Antibody mutations at the kringle domain of human factor VII-activating protease

This site on the kringle domain of human factor VII-activating protease poses a mixed chemical problem. Acidic loops and exposed backbone lie beside aromatic rings and lysines, so a binder has to cover nonpolar surface while compensating polar groups for the water they lose.

The target sequence is: DCYVGDGYSYRGKMNRTVNQHACLYWNSHLLLQENYNMFMEDAETHGIGEHNFCRNPDADEKPWCFIKVTNDKVKWEYCDVSAC

The starting antibody Fv is: VH: QVQLVQSGAEVKKPGASVKVSCKASGYTFTDYVIHWVRQAPGQGLEWMGRINAHDGFTKYAPRLQDRVTMTRDTSTSTVYMELSSLRSEDTAVYYCARIDINDGTIAYWGQGTTVTVSS VL: DVVMTQSPLSLPVTLGQPASISCKSSQSLDGDLARLGFNWFQQRPGQSPRRLIYEVSNRDSGVPDRFSGSGSGTDFTLKISRVEAEDVGVYYCMQKLNGRYTFGQGTRLEIK

Computed backbone of the complex, before any changes:
């Protein structure tokens, strides 16, 4: 399981960050105020749906995901997935 | 210790090209993207583009994409930025830079390379 | 293209007094979003830029607590509660959006 380029096209099932935190589901209510969630415009085109897999919808350097910090706060981290 | 060490100053005439190198050490070169940012005298910072060290994939700023080329050599852990068709407004200090993995924004900078374009 | 506009461009400050630098983005960066790529950098004379603040308000390692960042939407602020001699330099805001970086034009801080 690896990504090519910057991982924009990554559609694998990695769901843990480099710090081994579990990724939130993209339909989590905690993400409703974020620009990147299952309800964003063109979510499917970016590989975002009802799952917690790492993605790169915004041309970052590698796949990433949101993680829960508290019941009211999220943060994001790069994922534990290697370049090919 | 992450280090980015750049090649020395260059003086060029309009219409020429310049190629600046950036040698990385202190980390696994192929795990990161290297960004290039320039700063004209008395001016702010301008992002030029980036190159993925592992496969050479590039993204360039639209203003520069027809004149900039970035390459890398994994055997020497070195990236290169080449700017062609130089103009006087390309006179600047050119920096290579890398992110901090923990927050995803540029945090490590090379020492800068002064490029002077004069007629 | 996003444009980041800083004010003031020149900021003379008496030693020990507070300083405040404003940065306005031409596009809204939406308030309390976790994925805000908004930073402040310090460039001391003759040196490469140094990151001070990431994600709007988080101080980078080794940055004194007299530096603080805040803001949302289009308006962001860097504050120095008590300016020291070592704070002389140029301060830049920066926004990361869609893998691209845009910097403000810089604010030159001097001790008067």
């Amino acid at each position: 399981d690896c990504y090519v380029g910057d991982g924009y096209s990554y559609r694998g099932k990695m769901n843990r960050t480099v710090n081994q935190h579990a990724c939130l589901y993209w339909n989590s209510h905690l993400l409703l105020q974020e620009n990147y969630n299952m309800f964003m415009e063109d979510a499917e085109t970016h590989g975002i749906g009802e799952h917690n897999f790492c993605r790169n919808p915004d041309a970052d350097e590698k796949p990433w995901c949101f993680i829960k910090v508290t019941n009211d706060k999220v943060k994001w981290e790069y994922c534990d997935v290697s370049a090919c | 210790q992450v280090q980015l060490v750049q090649s020395g100053a260059e003086v060029k005439k309009p219409g020429a090209s310049v190629k600046v190198s950036c040698k990385a050490s202190g980390y696994t070169f192929t795990d990161y993207v290297i960004h290039w940012v320039r700063q004209a005298p008395g001016q702010g910072l301008e992002w030029m583009g980036r190159i993925n060290a592992h496969d050479g994939f590039t993204k360039y700023a639209p203003r520069l994409q027809d004149r900039v080329t970035m390459t890398r050599d994994t055997s020497t852990s070195t990236v290169y930025m080449e700017l062609s068709s130089l103009r006087s407004e390309d006179t600047a200090v050119y920096y290579c830079a890398r992110i901090d993995i923990n927050d995803g924004t540029i945090a490590y900078w090379g020492q800068g390379t002064t490029v002077t374009v004069s007629s | 293209d996003v444009v980041m506009t800083q004010s003031p461009l020149s900021l003379p400050v008496t030693l020990g007094q507070p300083a405040s630098i404003s940065c306005k983005s031409s596009q809204s960066l939406d308030g309390d979003l976790a994925r805000l790529g908004f930073n402040w950098f310090q460039q001391r004379p003759g040196q490469s830029p140094r990151r001070l603040i990431y994600e709007v308000s988080n101080r980078d390692s080794g940055v004194p607590d007299r530096f603080s960042g805040s803001g949302s939407g289009t308006d962001f602020t860097l504050k120095i509660s008590r300016v020291e001699a070592e704070d002389v330099g140029v301060y830049y805001c920066m926004q990361k959006l869609n893998g691209r970086y845009t910097f403000g034009q810089g604010t030159r801080l001097e001790i008067k």

HC and LC mark the antibody's heavy and light chains, and residues with neither prefix belong to the target. Numbering is sequential along each chain. All structures and changes in binding described here are computed, and none has been checked by experiment. Each mutant is made from, and compared with, the best design so far, called the incumbent.

1. What happens when HC Val33Phe, LC Asp32Ile and LC Asn98Gln are made together? The combination is predicted to strengthen binding and becomes the incumbent. HC Phe33 keeps valine's contact with Glu61 and also reaches Asp6. LC Gln98 settles against Asp58, LC Ile32 only grazes the target, and HC Lys59 loses its salt bridge to Asp6. This mutant alone cannot apportion the credit.

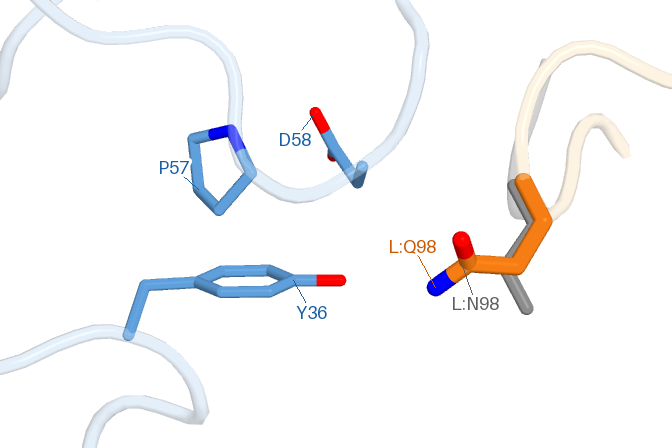
LC Asn98Gln is shown with the old side chain in gray, the new one in orange, and target Tyr36, Pro57 and Asp58 in blue. The close-ups each come from a single predicted structure, whose polar contacts are dashed; the discussion ignores those that don't recur across predictions.

2. How does the reversal HC Phe33Val fare? It brings a large predicted loss, so phenylalanine stays. Valine touches Glu61 but not Asp6, and HC Phe57 comes away from Gly5 and Asp6. This isolates HC Phe33 as important, probably because its ring fills space that valine cannot and supports the neighboring packing.

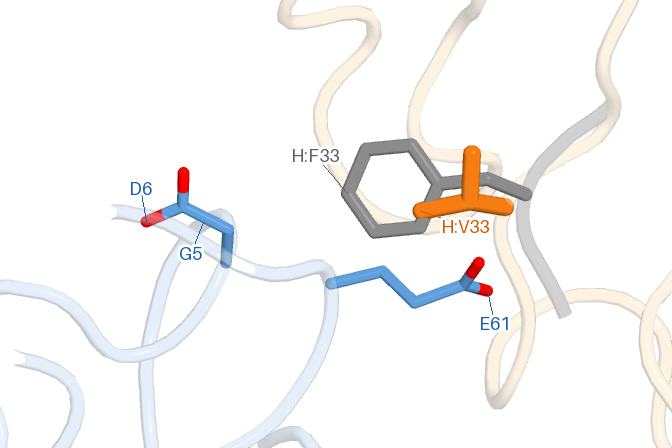
HC Phe33Val is shown beside target Gly5, Asp6 and Glu61.

3. What does LC Ile32Phe do? Predicted binding hardly moves, and isoleucine is kept. The old side chain brushes Gln33 and Glu34, and the ring merely brushes Glu34, so the added bulk seems to find little to cover.

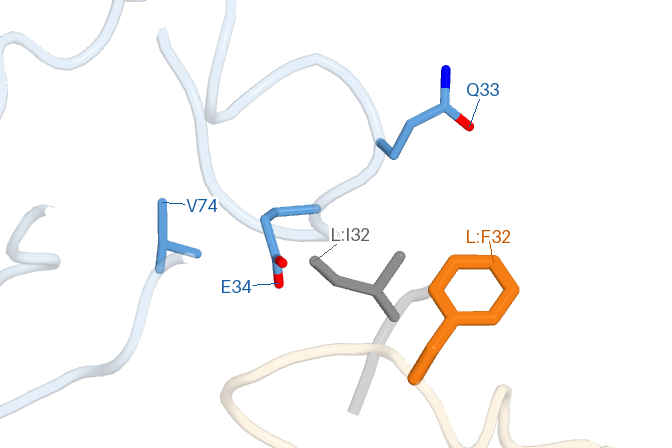
LC Ile32Phe appears with target Gln33, Glu34 and Val74.

4. What follows from LC Arg35Leu? No real change in binding is predicted, and the incumbent stands. Arginine forms salt bridges with Asp58 and Asp60 and lies against Trp64, Phe66 and Trp76, whereas leucine makes no lasting contact. New contacts nearby, from LC Ile32 to Glu34 and Phe66 and from LC Leu33 to Tyr36, may compensate.

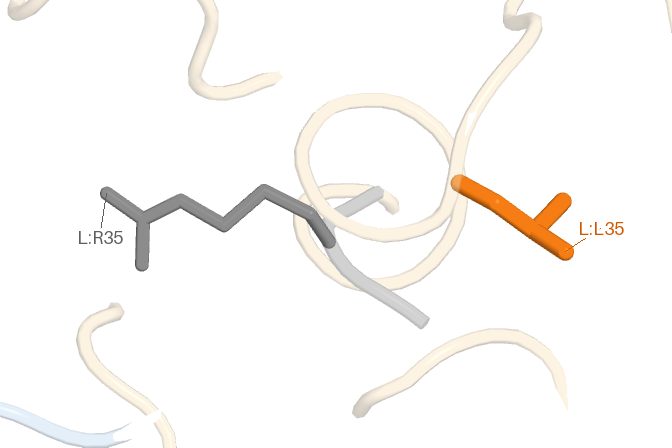
LC Arg35Leu is shown with the old binder overlaid on the new pose and no target residue near enough to draw.

5. How does HC His54Lys compare with the incumbent? It is expected to help slightly and is carried forward. Lysine preserves histidine's packing against Ala83 and Cys84 and adds a hydrogen bond to the Ala83 backbone. That bond may contribute, as may a new backbone hydrogen bond between LC Gly31 and Asn35.

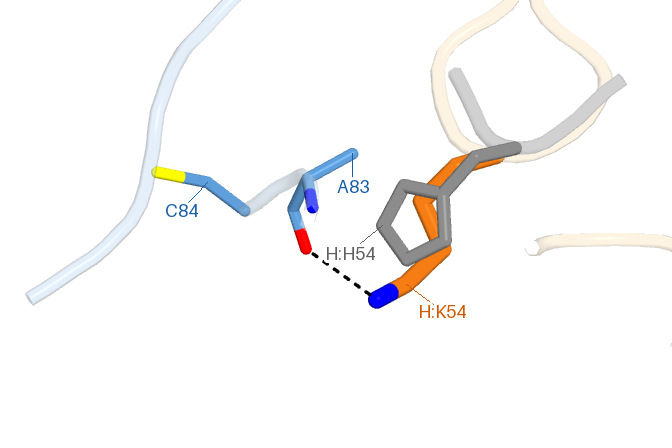
HC His54Lys is drawn next to target Ala83 and Cys84.

6. What is the effect of HC Asp55Thr? It is predicted to weaken binding, so aspartate remains. Aspartate hydrogen-bonds to the Gly5 backbone, while threonine only skims Ala83 and Cys84. HC Asn52 also loses its bond to Gly5. The carboxylate plausibly helps hold this part of the second HC binding loop against the target's main chain.

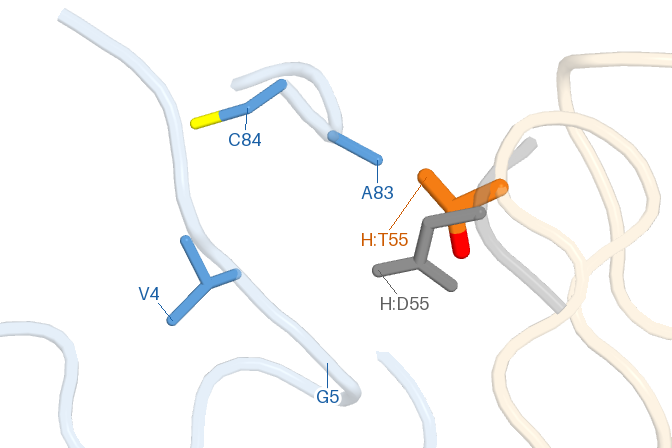
HC Asp55Thr is shown among target Val4, Gly5, Ala83 and Cys84.

7. In the same loop, what does HC Phe57Asp do? This mutation is expected to hurt and is dropped. The ring rests on Gly5 and Asp6, but aspartate finds no stable partner, and HC Arg50 loses its bonds to the Ala59 and Asp60 backbone. Lost packing and a negative charge near Asp6 are both plausible causes.

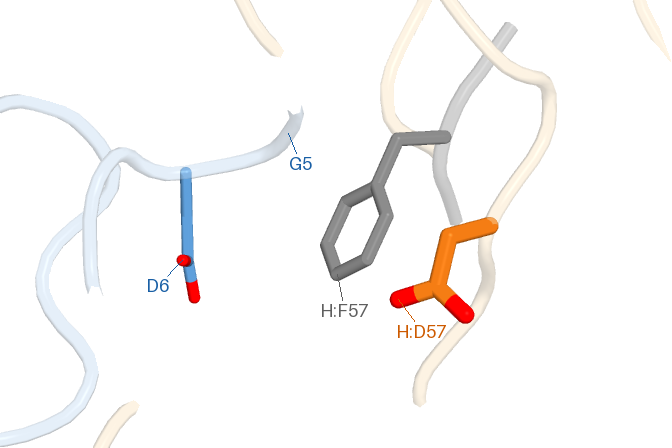
HC Phe57Asp appears beside target Gly5 and Asp6.

8. What comes of adding a hydroxyl through HC Phe33Tyr? The result is a predicted loss, and phenylalanine is retained. Tyrosine still lies against Asp6 and Glu61 and adds hydrogen bonds, including to the Gly5 and Asp6 backbone, so its contacts do not explain the outcome. Perhaps burying the hydroxyl costs more than these bonds repay, or the loss of LC contacts with Asn35, Tyr36 and Phe66 matters.

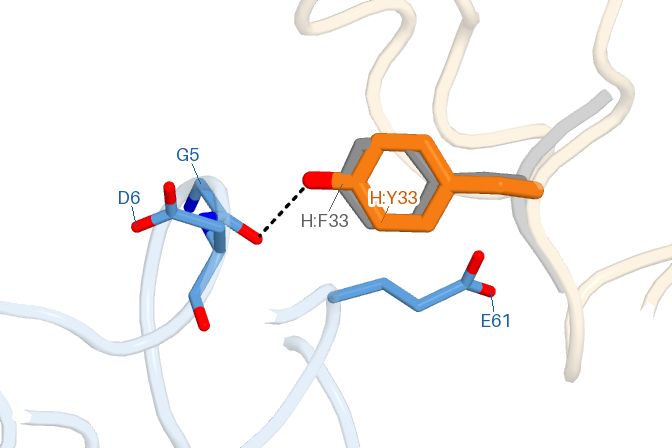
HC Phe33Tyr is drawn with target Gly5, Asp6 and Glu61.

9. How does LC Leu33Arg fare? It is predicted to improve binding slightly and becomes the incumbent. Leucine sits by Gln33 and Glu34. Arginine instead enters the pocket lined by Tyr36, Trp64, Phe66 and Trp76 and forms salt bridges with Asp58 and Asp60. Aromatic faces and carboxylates generally suit a cation, but LC Arg35 fills this pocket in the starting design, so the gain may be small because one occupant replaces another.

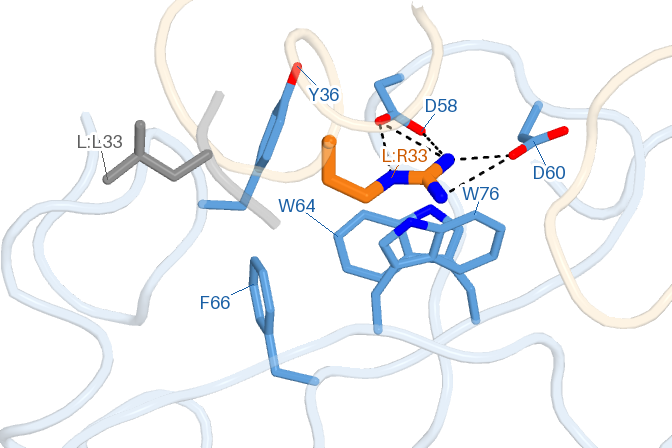
LC Leu33Arg is shown with target Tyr36, Asp58, Asp60, Trp64, Phe66 and Trp76, with the old binder overlaid on the new pose.

10. What does LC Arg33Tyr change? Expected binding stays about level, and arginine is kept. Tyrosine contacts the same aromatic residues and replaces the salt bridges to Asp58 and Asp60 with hydrogen bonds. A positive charge therefore appears dispensable at this position.

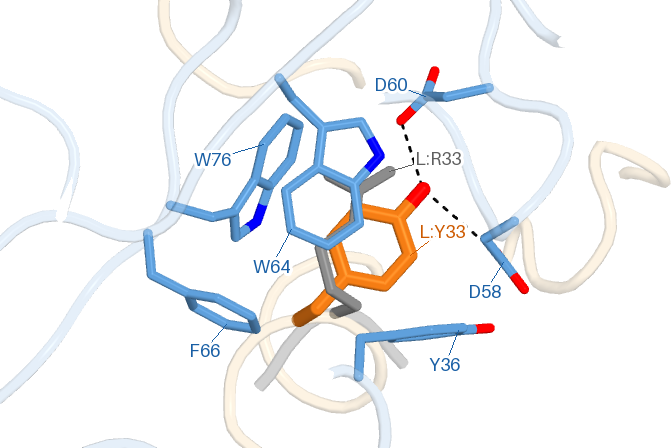
LC Arg33Tyr appears among target Tyr36, Asp58, Asp60, Trp64, Phe66 and Trp76.

11. And what of LC Arg33Ile? A slight loss is predicted, leaving the incumbent in place. Isoleucine gives up arginine's pocket contacts and lies against Gln33 and Glu34, much as leucine does. An aliphatic side chain offers the pocket's carboxylates no partner, which may be why it stays outside.

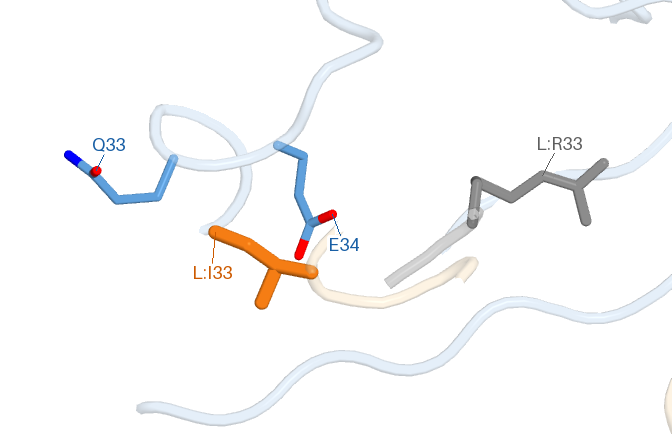
LC Arg33Ile is drawn by target Gln33 and Glu34, with the old binder superimposed on the new pose.

12. What do HC Gly104Ile, LC Leu36Val and LC Glu55Trp do together? They are predicted to impair binding severely, and none is kept. HC Ile104 gains packing on Trp76 and Tyr78, LC Val36 contacts Trp76 in place of Lys75, and LC Trp55 forfeits the Lys75 salt bridge. HC Ile99 also leaves Tyr78, and HC Ile101 leaves Lys62. Crowding in the third HC loop could contribute, but no single mutation can be blamed.

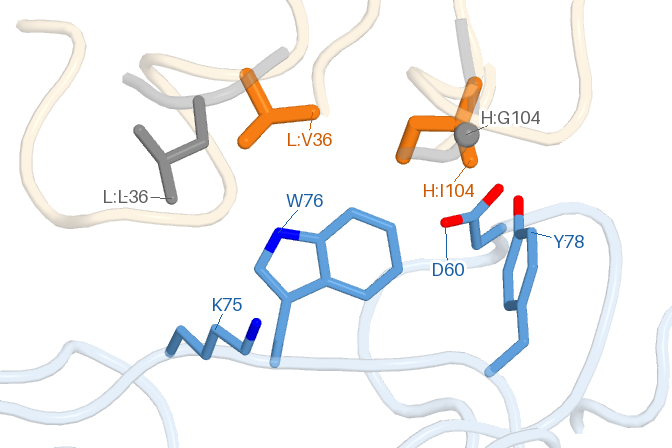
HC Gly104Ile and LC Leu36Val are shown with target Asp60, Lys75, Trp76 and Tyr78.

13. How does a mutant with HC Arg50Lys, HC Phe57Asn and HC Ile99Arg compare? It is expected to hurt greatly and is set aside. HC Lys50 gains a salt bridge to Asp6, and HC Arg99 gains one to Glu61. However, HC Arg99 lacks isoleucine's contact with Tyr78 and approaches the like-charged Lys62, HC Asn57 no longer covers Asp6, and HC Lys54 lets go of Ala83 and Cys84. Together these costs apparently outweigh the new ion pairs.

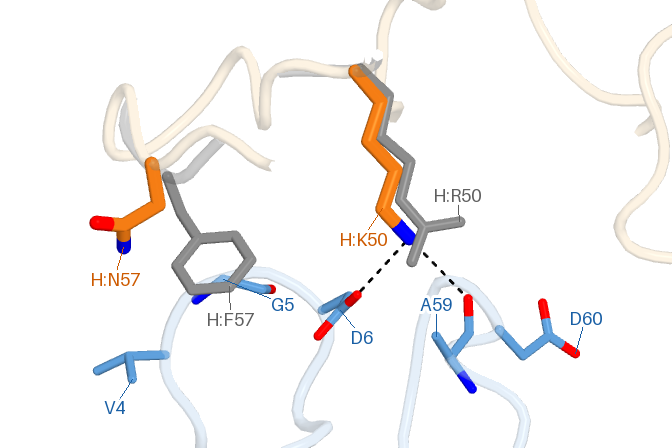
HC Arg50Lys and HC Phe57Asn appear with target Val4, Gly5, Asp6, Ala59 and Asp60, with the old binder overlaid on the new pose.

14. What results from HC Asn52Met, LC Lys96His and LC Gln98His? Predicted binding is essentially unchanged, so the incumbent stays. HC Met52 loses the hydrogen bond to Gly5, LC His96 loses the links to Asp60 and Tyr78, and LC His98 only grazes Tyr36 and Asp58. The contacts do not explain why so much can go at so little cost.

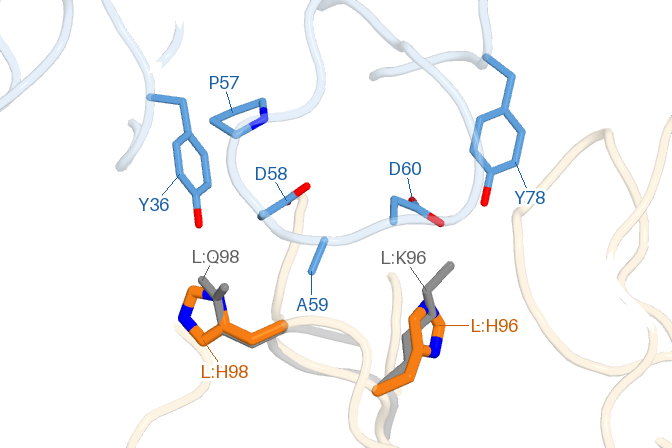
LC Gln98His and LC Lys96His are drawn with target Tyr36, Pro57, Asp58, Ala59, Asp60 and Tyr78.

15. Where does LC Arg33Trp stand? It is predicted to bind about as well as the incumbent and is not adopted. Tryptophan lies outside the pocket, against Glu34 and Asn35, and hydrogen-bonds to the Gln33 backbone. These contacts and new ones from LC Ala34 may make up the difference, so this position evidently need not fill the pocket.

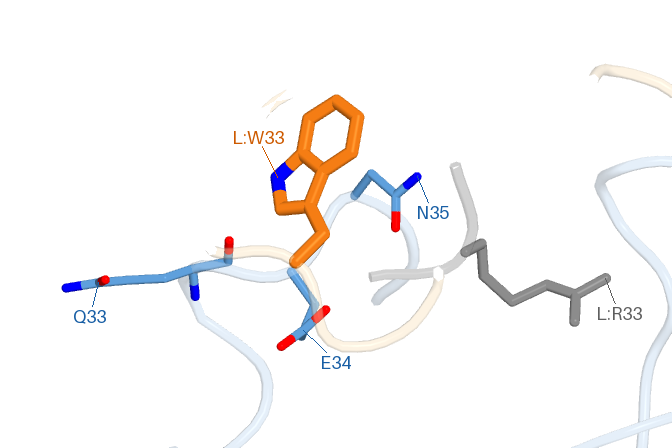
LC Arg33Trp is shown by target Gln33, Glu34 and Asn35, with the old binder superimposed on the new pose.

16. What does the isomer swap LC Ile32Leu do? The prediction is neutral, and isoleucine remains. In this incumbent it lies against Glu34, Phe66, Val74, Lys75 and Trp76. Leucine keeps all but Trp76, along with the backbone hydrogen bond to Glu34, suggesting that either branching pattern fits.

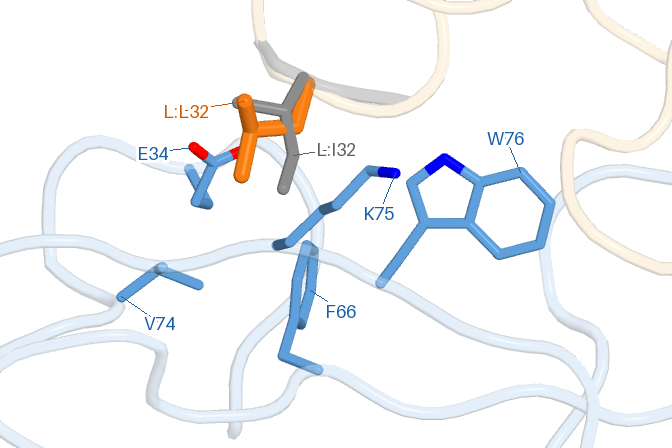
LC Ile32Leu appears with target Glu34, Phe66, Val74, Lys75 and Trp76.

17. How does HC Lys59Trp fare? Neither a gain nor a loss is predicted, and lysine is kept. Tryptophan rests on Ala59, which lysine scarcely reaches, but HC Arg50 loses its contact with Glu61. The added packing may be too minor to matter, or may simply be offset.

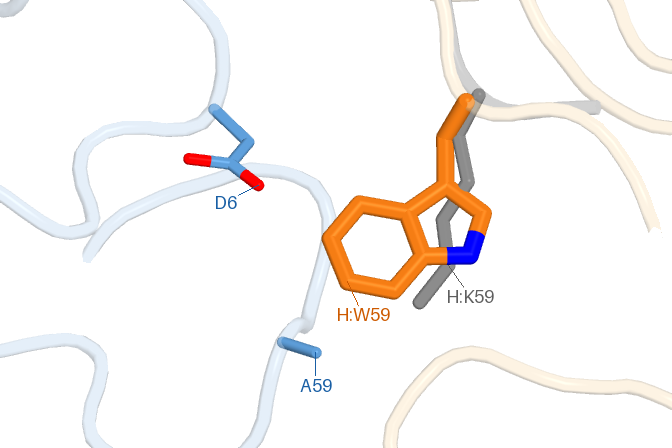
HC Lys59Trp is drawn near target Asp6 and Ala59.

18. What happens with HC Lys54His, LC Arg33Lys and LC Arg35Leu combined? Binding is expected to stay much the same, and the incumbent holds. HC His54 still touches Ala83 and Cys84, with its hydrogen bond going to the Cys84 backbone. LC Lys33 keeps the salt bridges to Asp58 and Asp60 and the contacts with Trp64 and Trp76, so it seems a workable substitute. Neither residue at LC position 35 engages the target steadily.

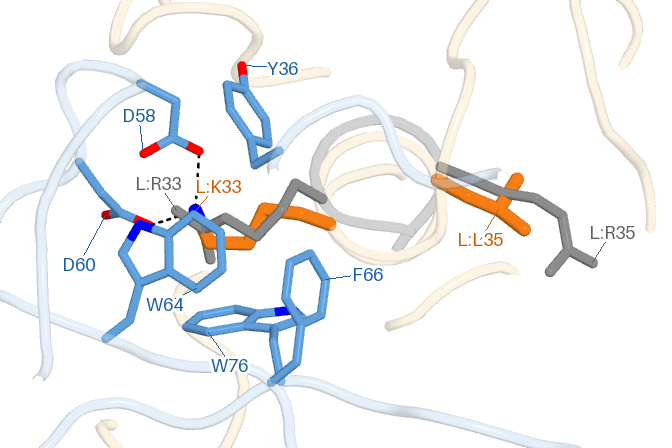
LC Arg33Lys and LC Arg35Leu are shown with target Tyr36, Asp58, Asp60, Trp64, Phe66 and Trp76.

19. What is the effect of LC Glu55Asp? No appreciable change is predicted, and glutamate stays. The shorter aspartate loses the salt bridge to Lys75. That ion pair probably contributes little, as is common when water competes for the charges.

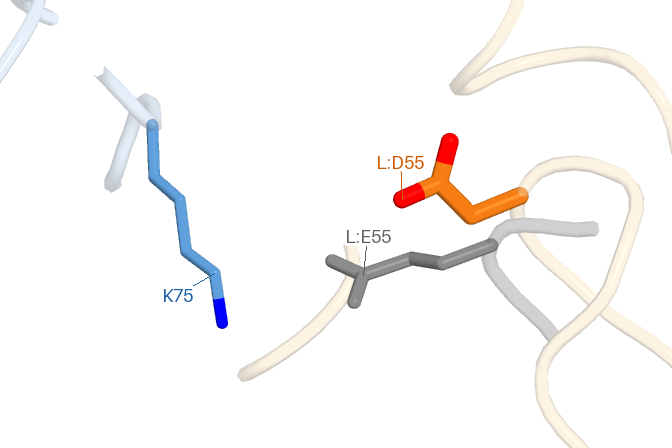
LC Glu55Asp appears with target Lys75.

The best design overall is mutant 9, which carries HC Val33Phe, HC His54Lys, LC Asp32Ile, LC Leu33Arg and LC Asn98Gln. It is predicted to bind far better than the start, and its interface is modelled with confidence.

Its sequence is: VH: QVQLVQSGAEVKKPGASVKVSCKASGYTFTDYFIHWVRQAPGQGLEWMGRINAKDGFTKYAPRLQDRVTMTRDTSTSTVYMELSSLRSEDTAVYYCARIDINDGTIAYWGQGTTVTVSS VL: DVVMTQSPLSLPVTLGQPASISCKSSQSLDGIRARLGFNWFQQRPGQSPRRLIYEVSNRDSGVPDRFSGSGSGTDFTLKISRVEAEDVGVYYCMQKLQGRYTFGQGTRLEIK

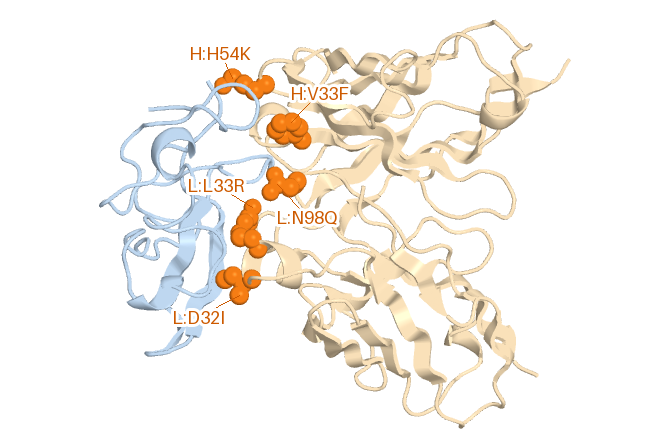
The whole final complex is shown with the target in pale blue, the binder in pale orange, and side chains that differ from the start as orange spheres.

The predictions are most demanding around target Gly5, Asp6 and Glu61. They favor phenylalanine over valine or tyrosine at HC 33, phenylalanine over aspartate at HC 57, and an aspartate at HC 55 that bonds to the target backbone. Lysine at HC 54 has a slight edge beside Ala83 and Cys84. HC Ile99 and HC Ile101 supply nonpolar packing on Tyr78, though neither is tested alone.

The light chain has more latitude. At LC 33, arginine, tyrosine and, in a combined mutant, lysine all fit the acidic, aromatic pocket. Tryptophan does about as well from outside it, while leucine and isoleucine fall slightly behind. Either isoleucine or leucine serves at LC 32, and the salt bridges from LC Glu55 and LC Lys96 appear dispensable.

The predictions argue against shrinking the HC 33 and HC 57 rings or making them polar. Less certainly, since the evidence comes from combined mutants, they also disfavor bulk at HC 104 and a positive charge at HC 99 near Lys62. Overall, they favor preserving the heavy chain's close packing and backbone hydrogen bonding over adding salt bridges.